# Changing a nanobody against putative pterin-4-alpha-carbinolamine dehydratase

The target is putative pterin-4-alpha-carbinolamine dehydratase: MAKLSEPEILERMATAKGWEREGDMLIRSWQFPSFRRALEFVNQVAAVAEKYDHHPDIILSYRQVRLELSTHSDGGLTPTDFSFASEINVLPTDR

The starting nanobody, numbered sequentially along its chain: EVQLVESGGGVVQPGGSLRLSCAASGFTGIPLFMYWYRQAAGIERELIASIDIFGDTYYADSVKGRFTISRDNSENTMYLQMNSLRAEDTGLYYCVKLAGPKDPPKPGRVYLHWGQGTLVTVSS

A model of the two together, with the target as the first chain:
């Protein structure tokens, strides 16, 4: 699958609420009230990654989780990165 | 290097039992999550059981009540006790661990590490 063009990325960023673009990556961080809650989120992210066969970099620092999405094999952002971000956005994160 | 080695697979009759083991080496701490996945021929991998660092467990509906996941932190080993086995349980069973941020290959990041799988065949 080919990476998205710059205009296509700009258009899709409107649907990737809470995510920031950094070069060829989508980036988002969360702060949780406890390590147990951060861990639960990481587990849910891992399950989504296995479902879509698309694996973000997951950076876990105590109660903070940062995700970095990219399609490394295509050298940039693809439609899969944006679909993944949408799936992560609906995970429960408010507890 | 991090390695996961499954054992305990084999051929068993319907209604029988097997106990799978997963031994880990190269990890520096207690895994955040440990999982059993299975894969039948022509089907995508299925998460069937997990246990987290706190001891909380999950089971897929297809195995709930028949399978029990457990861990022995002193031996760095995970187990899957499989009872009342059925033909549909046939498949390749993978041990999977979610390593913590201090584990290789990249400190600061967490990764799923996969074993090679152990074959379970339930046949009459």
């Amino acid at each position: 699958m080919a990476k998205l063009s710059e205009p296509e990325i700009l258009e899709r960023m409107a649907t990737a609420k809470g995510w920031e673009r950094e070069g060829d990556m989508l980036i988002r961080s969360w702060q949780f009230p406890s390590f147990r809650r951060a861990l639960e989120f990481v587990n849910q992210v891992a399950a989504v990654a296995e479902k879509y066969d698309h694996h973000p970099d997951i950076i876990l620092s105590y109660r903070q989780v940062r995700l970095e999405l990219s399609t490394h094999s295509d050298g940039g952002l693809t439609p899969t990165d944006f679909s993944f971000a949408s799936e992560i956005n609906v995970l429960p994160t408010d507890r | 290097e991090v390695q996961l080695v499954e054992s305990g697979g084999g051929v068993v009759q319907p209604g029988g039992s097997l106990r799978l083991s997963c031994a880990a080496s190269g990890f520096t701490g207690i895994p955040l999550f440990m999982y059993w996945y299975r894969q039948a021929a022509g089907i995508e991998r299925e998460l069937i059981a997990s246990i987290d660092i706190f001891g909380d467990t999950y089971y897929a509906d297809s195995v709930k009540g028949r399978f029990t996941i457990s861990r022995d932190n002193s031996e760095n080993t995970m187990y899957l006790q499989m009872n009342s086995l059925r033909a549909e349980d046939t498949g390749l069973y993978y041990c999977v661990k979610l390593a913590g941020p201090k584990d290789p290959p990249k400190p600061g990041r967490v990764y799923l590490h996969w074993g090679q799988g152990t074959l379970v065949t339930v046949s009459s």

All structures and binding outcomes here are computational estimates, and none has been measured.

## Step 1: Y to Q at position 35

If you change Y to Q at position 35, predicted binding drops sharply. In the binder's CDR1, Y35 hydrogen-bonds to N43 on a target helix. With glutamine, the binder cannot be placed reliably, so a polar group alone seems a poor substitute for tyrosine. The starting sequence remains the working design.

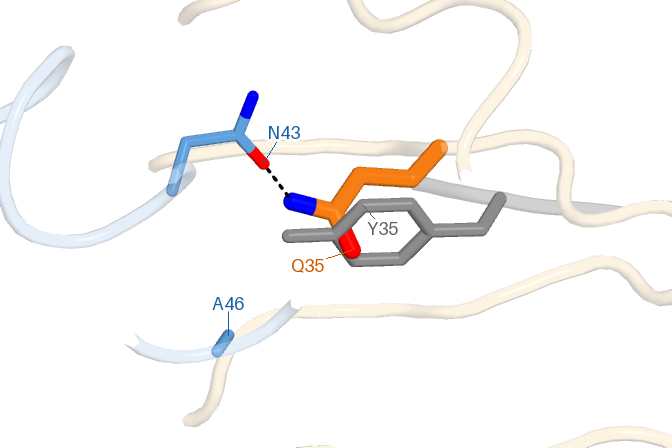
Y (gray) to Q (orange) at position 35, with target N43 and A46 in blue. Here and below, any dashes link polar atoms that lie close in one sampled model; the description keeps to bonds found in a majority of the models.

## Step 2: F to M at position 33

Carrying F to M at position 33, the binder has a weaker predicted interaction than the working design. Both side chains rest against target L39 and N43, but a flat, rigid ring may fit there better than flexible methionine. F33 stays.

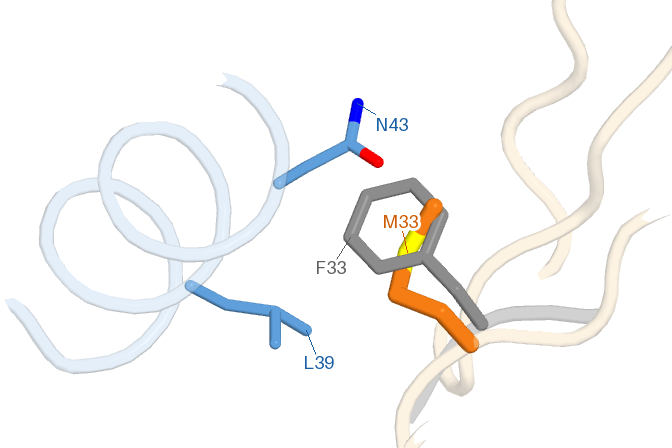
F to M at position 33, with target L39 and N43.

## Step 3: P to R at position 105

When it comes to P to R at position 105, predicted binding gets better. Neither residue at this CDR3 position holds a steady contact with the target, and binder R109 stops packing against target D57. The contacts do not explain the gain. R105 joins the working design.

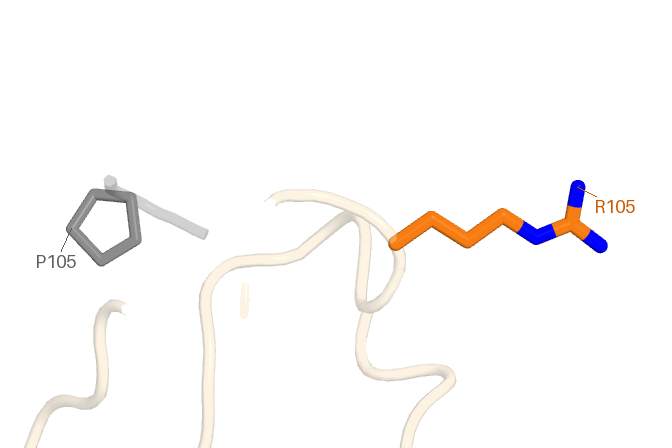
P to R at position 105, with the old binder laid onto the new pose.

## Step 4: V to Y at position 110

Change V to Y at position 110, and predicted binding stays put. This CDR3 residue keeps its backbone hydrogen bond to target I58, while its side chain shifts from I58 to target L60, which binder L32 now also touches. The preserved backbone pairing may explain the tolerance. V110 stays.

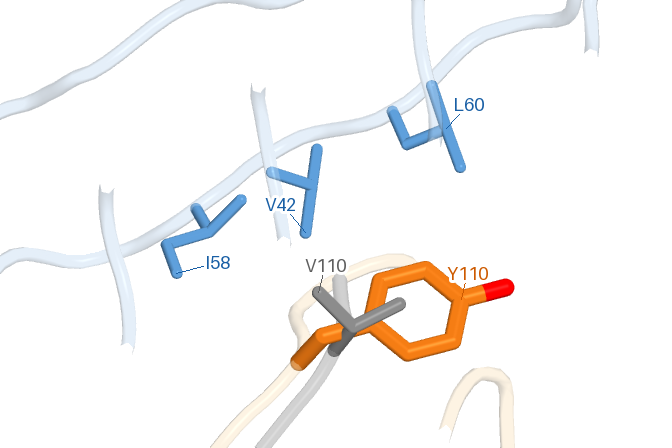
V to Y at position 110, with target V42, I58 and L60.

## Step 5: G to L at position 108

With G to L at position 108, the modelled interaction is weaker than the working design's. The backbone hydrogen bond to target L60 survives, and binder P104, P107 and R109 even gain contacts with target Y62, S61 and D57, respectively. The cost may instead lie in a loop shape that glycine adopts more easily. G108 stays.

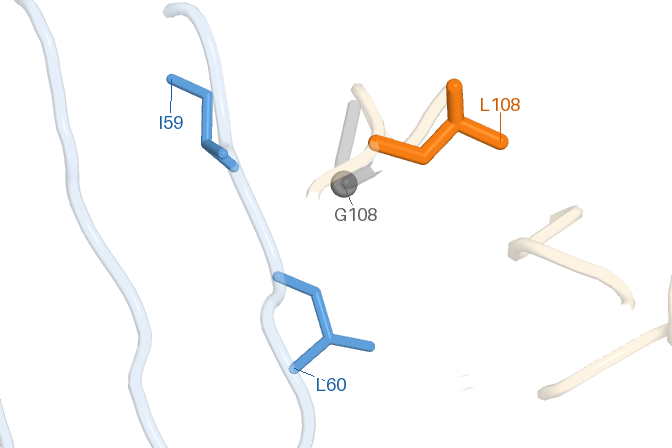
G to L at position 108, with target I59 and L60.

## Step 6: Y to T at position 111

As for Y to T at position 111, predicted binding improves. Neither side chain touches the target steadily, but contacts shift elsewhere. Binder L32 and P101 reach target L60, and binder L98 replaces L112 against target A46. Binder R109 loses its contact with target I59 and its salt bridge to E68. The smaller residue may let CDR3 settle differently. T111 is carried forward.

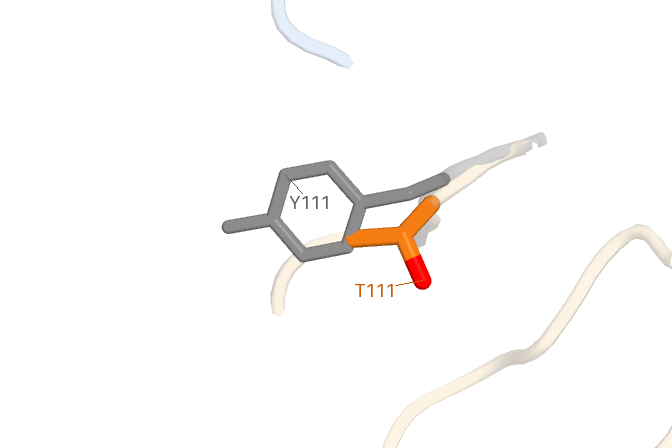
Y to T at binder position 111.

## Step 7: F to I at position 54

If you change F to I at position 54, predicted binding holds level. In CDR2, F54 lies against target F35, R36 and L39. Isoleucine lets go of F35, but neighboring binder I53 picks up both F35 and L39, which may compensate. F54 stays.

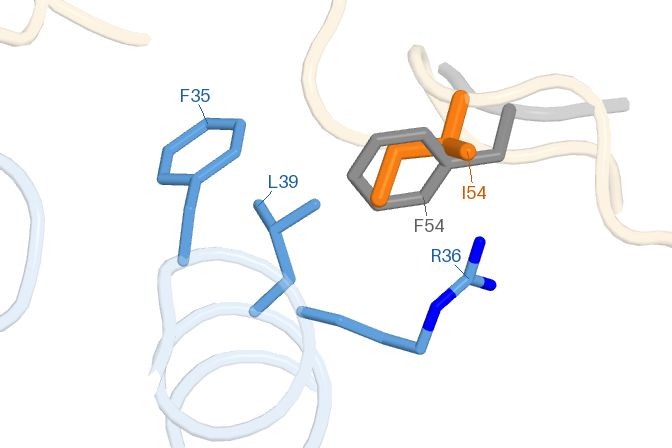
F to I at position 54, with target F35, R36 and L39.

## Step 8: Y to R at position 35

Carrying Y to R at position 35, the binder is predicted to bind far more weakly than the working design. Arginine still hydrogen-bonds to target N43, so that bond is not enough. Tyrosine's ring probably supplies a shape that a long, charged side chain cannot. Y35 stays.

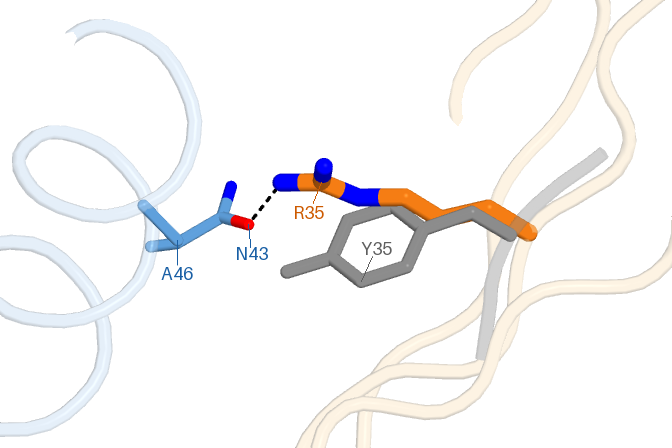
Y to R at position 35, with target N43 and A46.

## Step 9: K to R at position 106

When it comes to K to R at position 106, predicted binding stays where it was. Both positively charged residues only graze target L60 and S61. Binder P101 loses touch with L60 at no evident cost. The working design keeps K106.

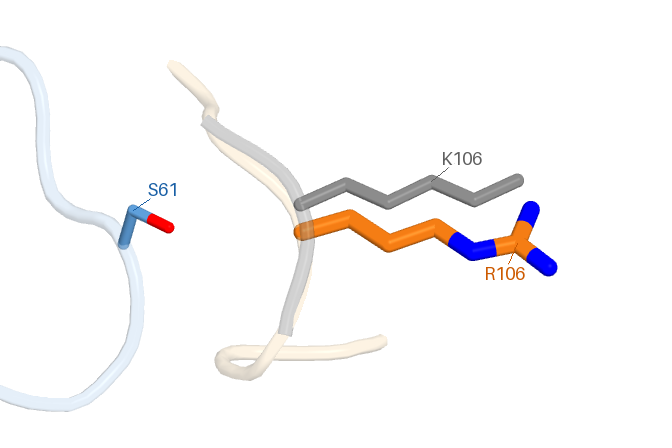
K to R at position 106, with target S61.

## Step 10: Y to A at position 35

Change Y to A at position 35, and predicted binding falls steeply. Alanine's methyl group cannot hydrogen-bond to target N43, and binder F33 also comes away from target L39. This suggests that tyrosine supports its neighbor as well as making its own contact. Y35 stays.

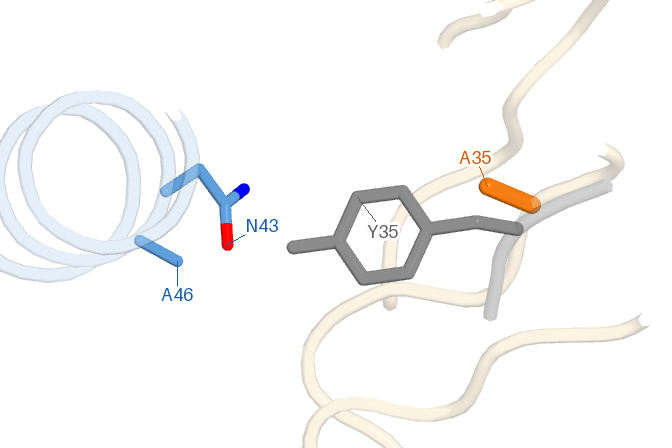
Y to A at position 35, with target N43 and A46.

## Step 11: F to Y at position 54

With F to Y at position 54, the modelled interaction roughly matches the working design's. Tyrosine keeps the contact with target R36 but gives up F35 and L39, so full coverage of that hydrophobic patch from this position seems dispensable. F54 stays.

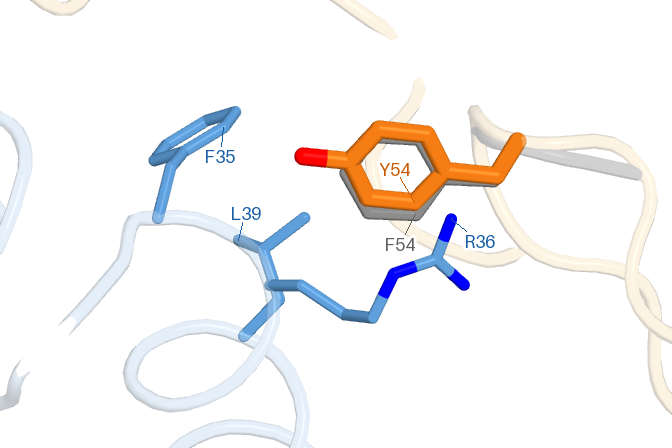
F to Y at position 54, with target F35, R36 and L39.

## Step 12: P to Q at position 104

For P to Q at position 104, predicted binding is about the same. In CDR3, proline touches target F35 and makes a backbone hydrogen bond with Y62. Glutamine keeps only the F35 contact, and binder L32 leaves target L60. The contacts do not show why these losses are tolerated. P104 stays.

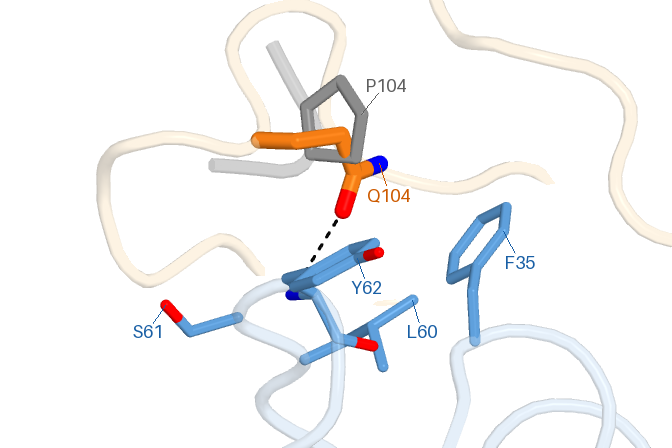
P to Q at position 104, with target F35, L60, S61 and Y62.

## Step 13: P to T at position 107

If you change P to T at position 107, predicted binding stays put. Threonine sits against target S61, as proline does, and adds a hydrogen bond to it. That bond may simply replace one with water, for little net benefit. P107 stays.

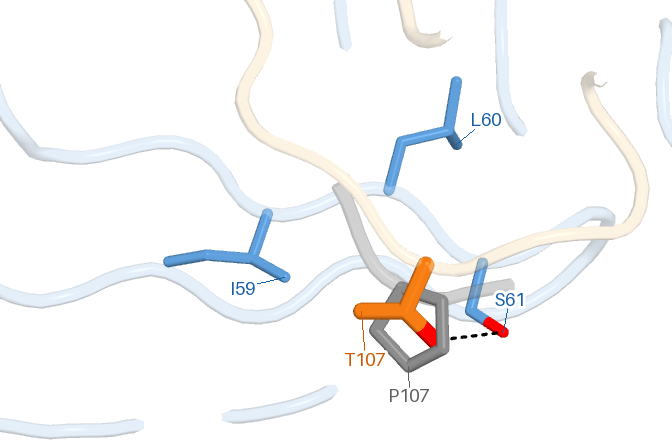
P to T at position 107, with target I59, L60 and S61.

## Step 14: P to L at position 104

Carrying P to L at position 104, the binder forms a stronger predicted interaction than the working design. Leucine keeps the contact with target F35 and the backbone bond with Y62. It also nestles against target L60 and Y62 and adds a backbone hydrogen bond to S61, while binder P101 leaves L60. Since glutamine brings no gain, hydrophobic fit is a likelier cause than removing proline. L104 joins the working design.

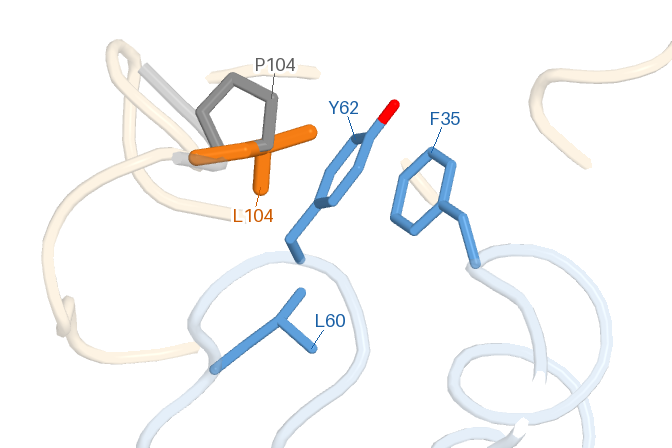
P to L at position 104, with target F35, L60 and Y62.

## Step 15: M to E at position 34

When it comes to M to E at position 34, predicted binding holds steady. Neither residue at this CDR1 position makes lasting contact with the target, which may be why the charge is tolerated. Binder L98 slips off target A46. M34 stays.

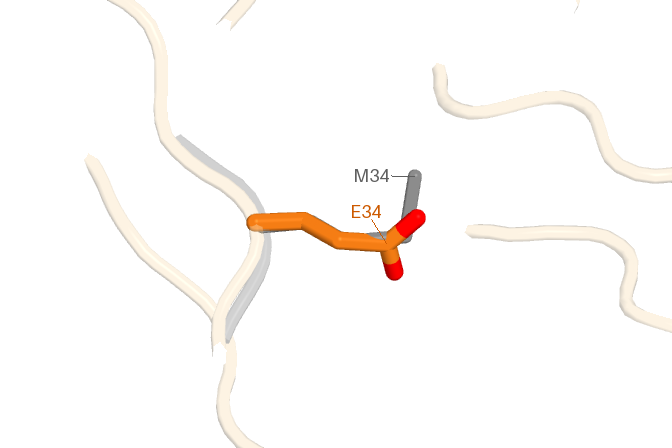
M to E at binder position 34.

## Step 16: K to R at position 106

Change K to R at position 106, now with L104 in the binder, and predicted binding again stays level. Either residue merely brushes target L60 and S61, and binder L98 loses its contact with target A46. K106 stays.

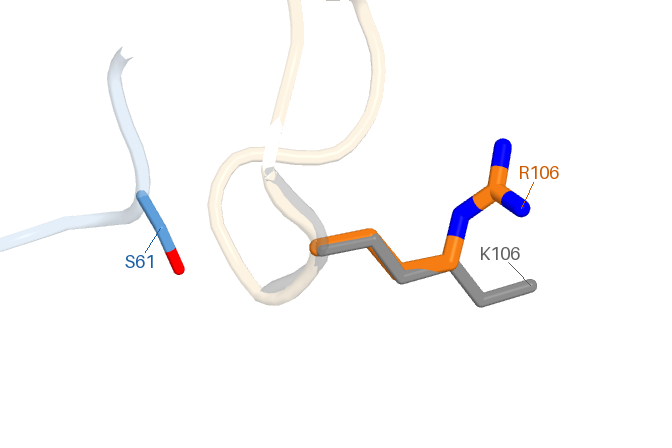
K to R at position 106, with target S61.

## Step 17: G to K at position 108

With G to K at position 108, the modelled interaction is weaker than the working design's. The backbone bond to target L60 persists, and binder R105 and R109 gain contacts with target S61 and D57, respectively. However, binder L32 and L104 both leave L60, and L104 loses its bond to S61. As with leucine here, adding a side chain may distort the loop. G108 stays.

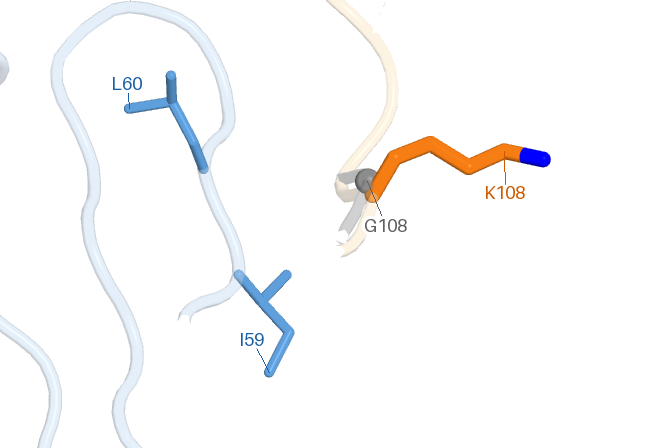
G to K at position 108, with target I59 and L60.

## Step 18: F to Y at position 33

As for F to Y at position 33, predicted binding stays where it was. Tyrosine lies against target L39 and N43 like phenylalanine, though binder L98 leaves target A46. Set beside the methionine result, this suggests that the aromatic ring matters. F33 stays.

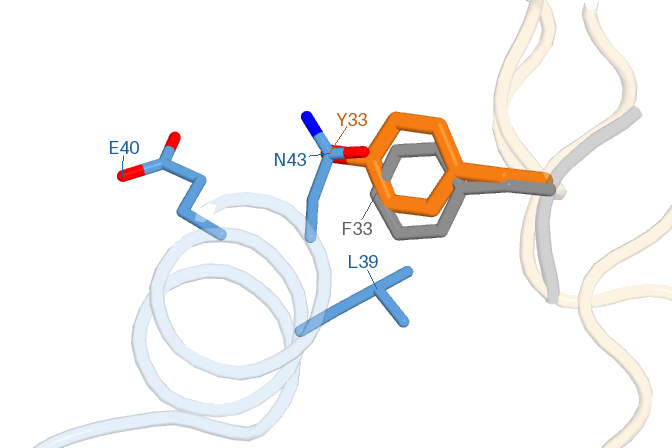
F to Y at position 33, with target L39, E40 and N43.

## The final design

The best design combines P to R at position 105, Y to T at position 111 and P to L at position 104. Its interface is modelled with confidence, and its predicted binding is far better than the starting nanobody's.

Final sequence: EVQLVESGGGVVQPGGSLRLSCAASGFTGIPLFMYWYRQAAGIERELIASIDIFGDTYYADSVKGRFTISRDNSENTMYLQMNSLRAEDTGLYYCVKLAGPKDLRKPGRVTLHWGQGTLVTVSS

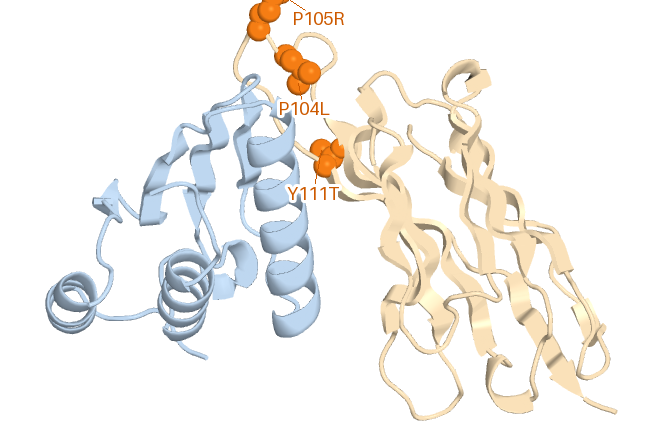
The final complex, with the target pale blue, the binder pale orange and the changed side chains as orange spheres.

## What this target wants from a binder

Against the target's helix, the predictions favor tyrosine at binder position 35, bonded to target N43, and an aromatic ring at position 33, against target L39 and N43. Binder position 54 accepts F, I or Y, near the salt bridge from binder D56 to target R36. Binder L112 and W114 rest against target E50, though neither is varied here.

Along the target's strand, the predictions favor backbone pairing, from binder G108 to target L60 and from binder position 110, as V or Y, to target I58. Between them, binder R109 forms a salt bridge with target D57. Hydrophobic leucine at binder position 104 suits target F35, L60 and Y62, while binder R105 and T111 appear to help indirectly.

The changes to avoid, by these predictions, are replacing the binder's Y35, removing the ring at position 33 and adding a large side chain at position 108. Each can weaken predicted binding even when the original contact survives.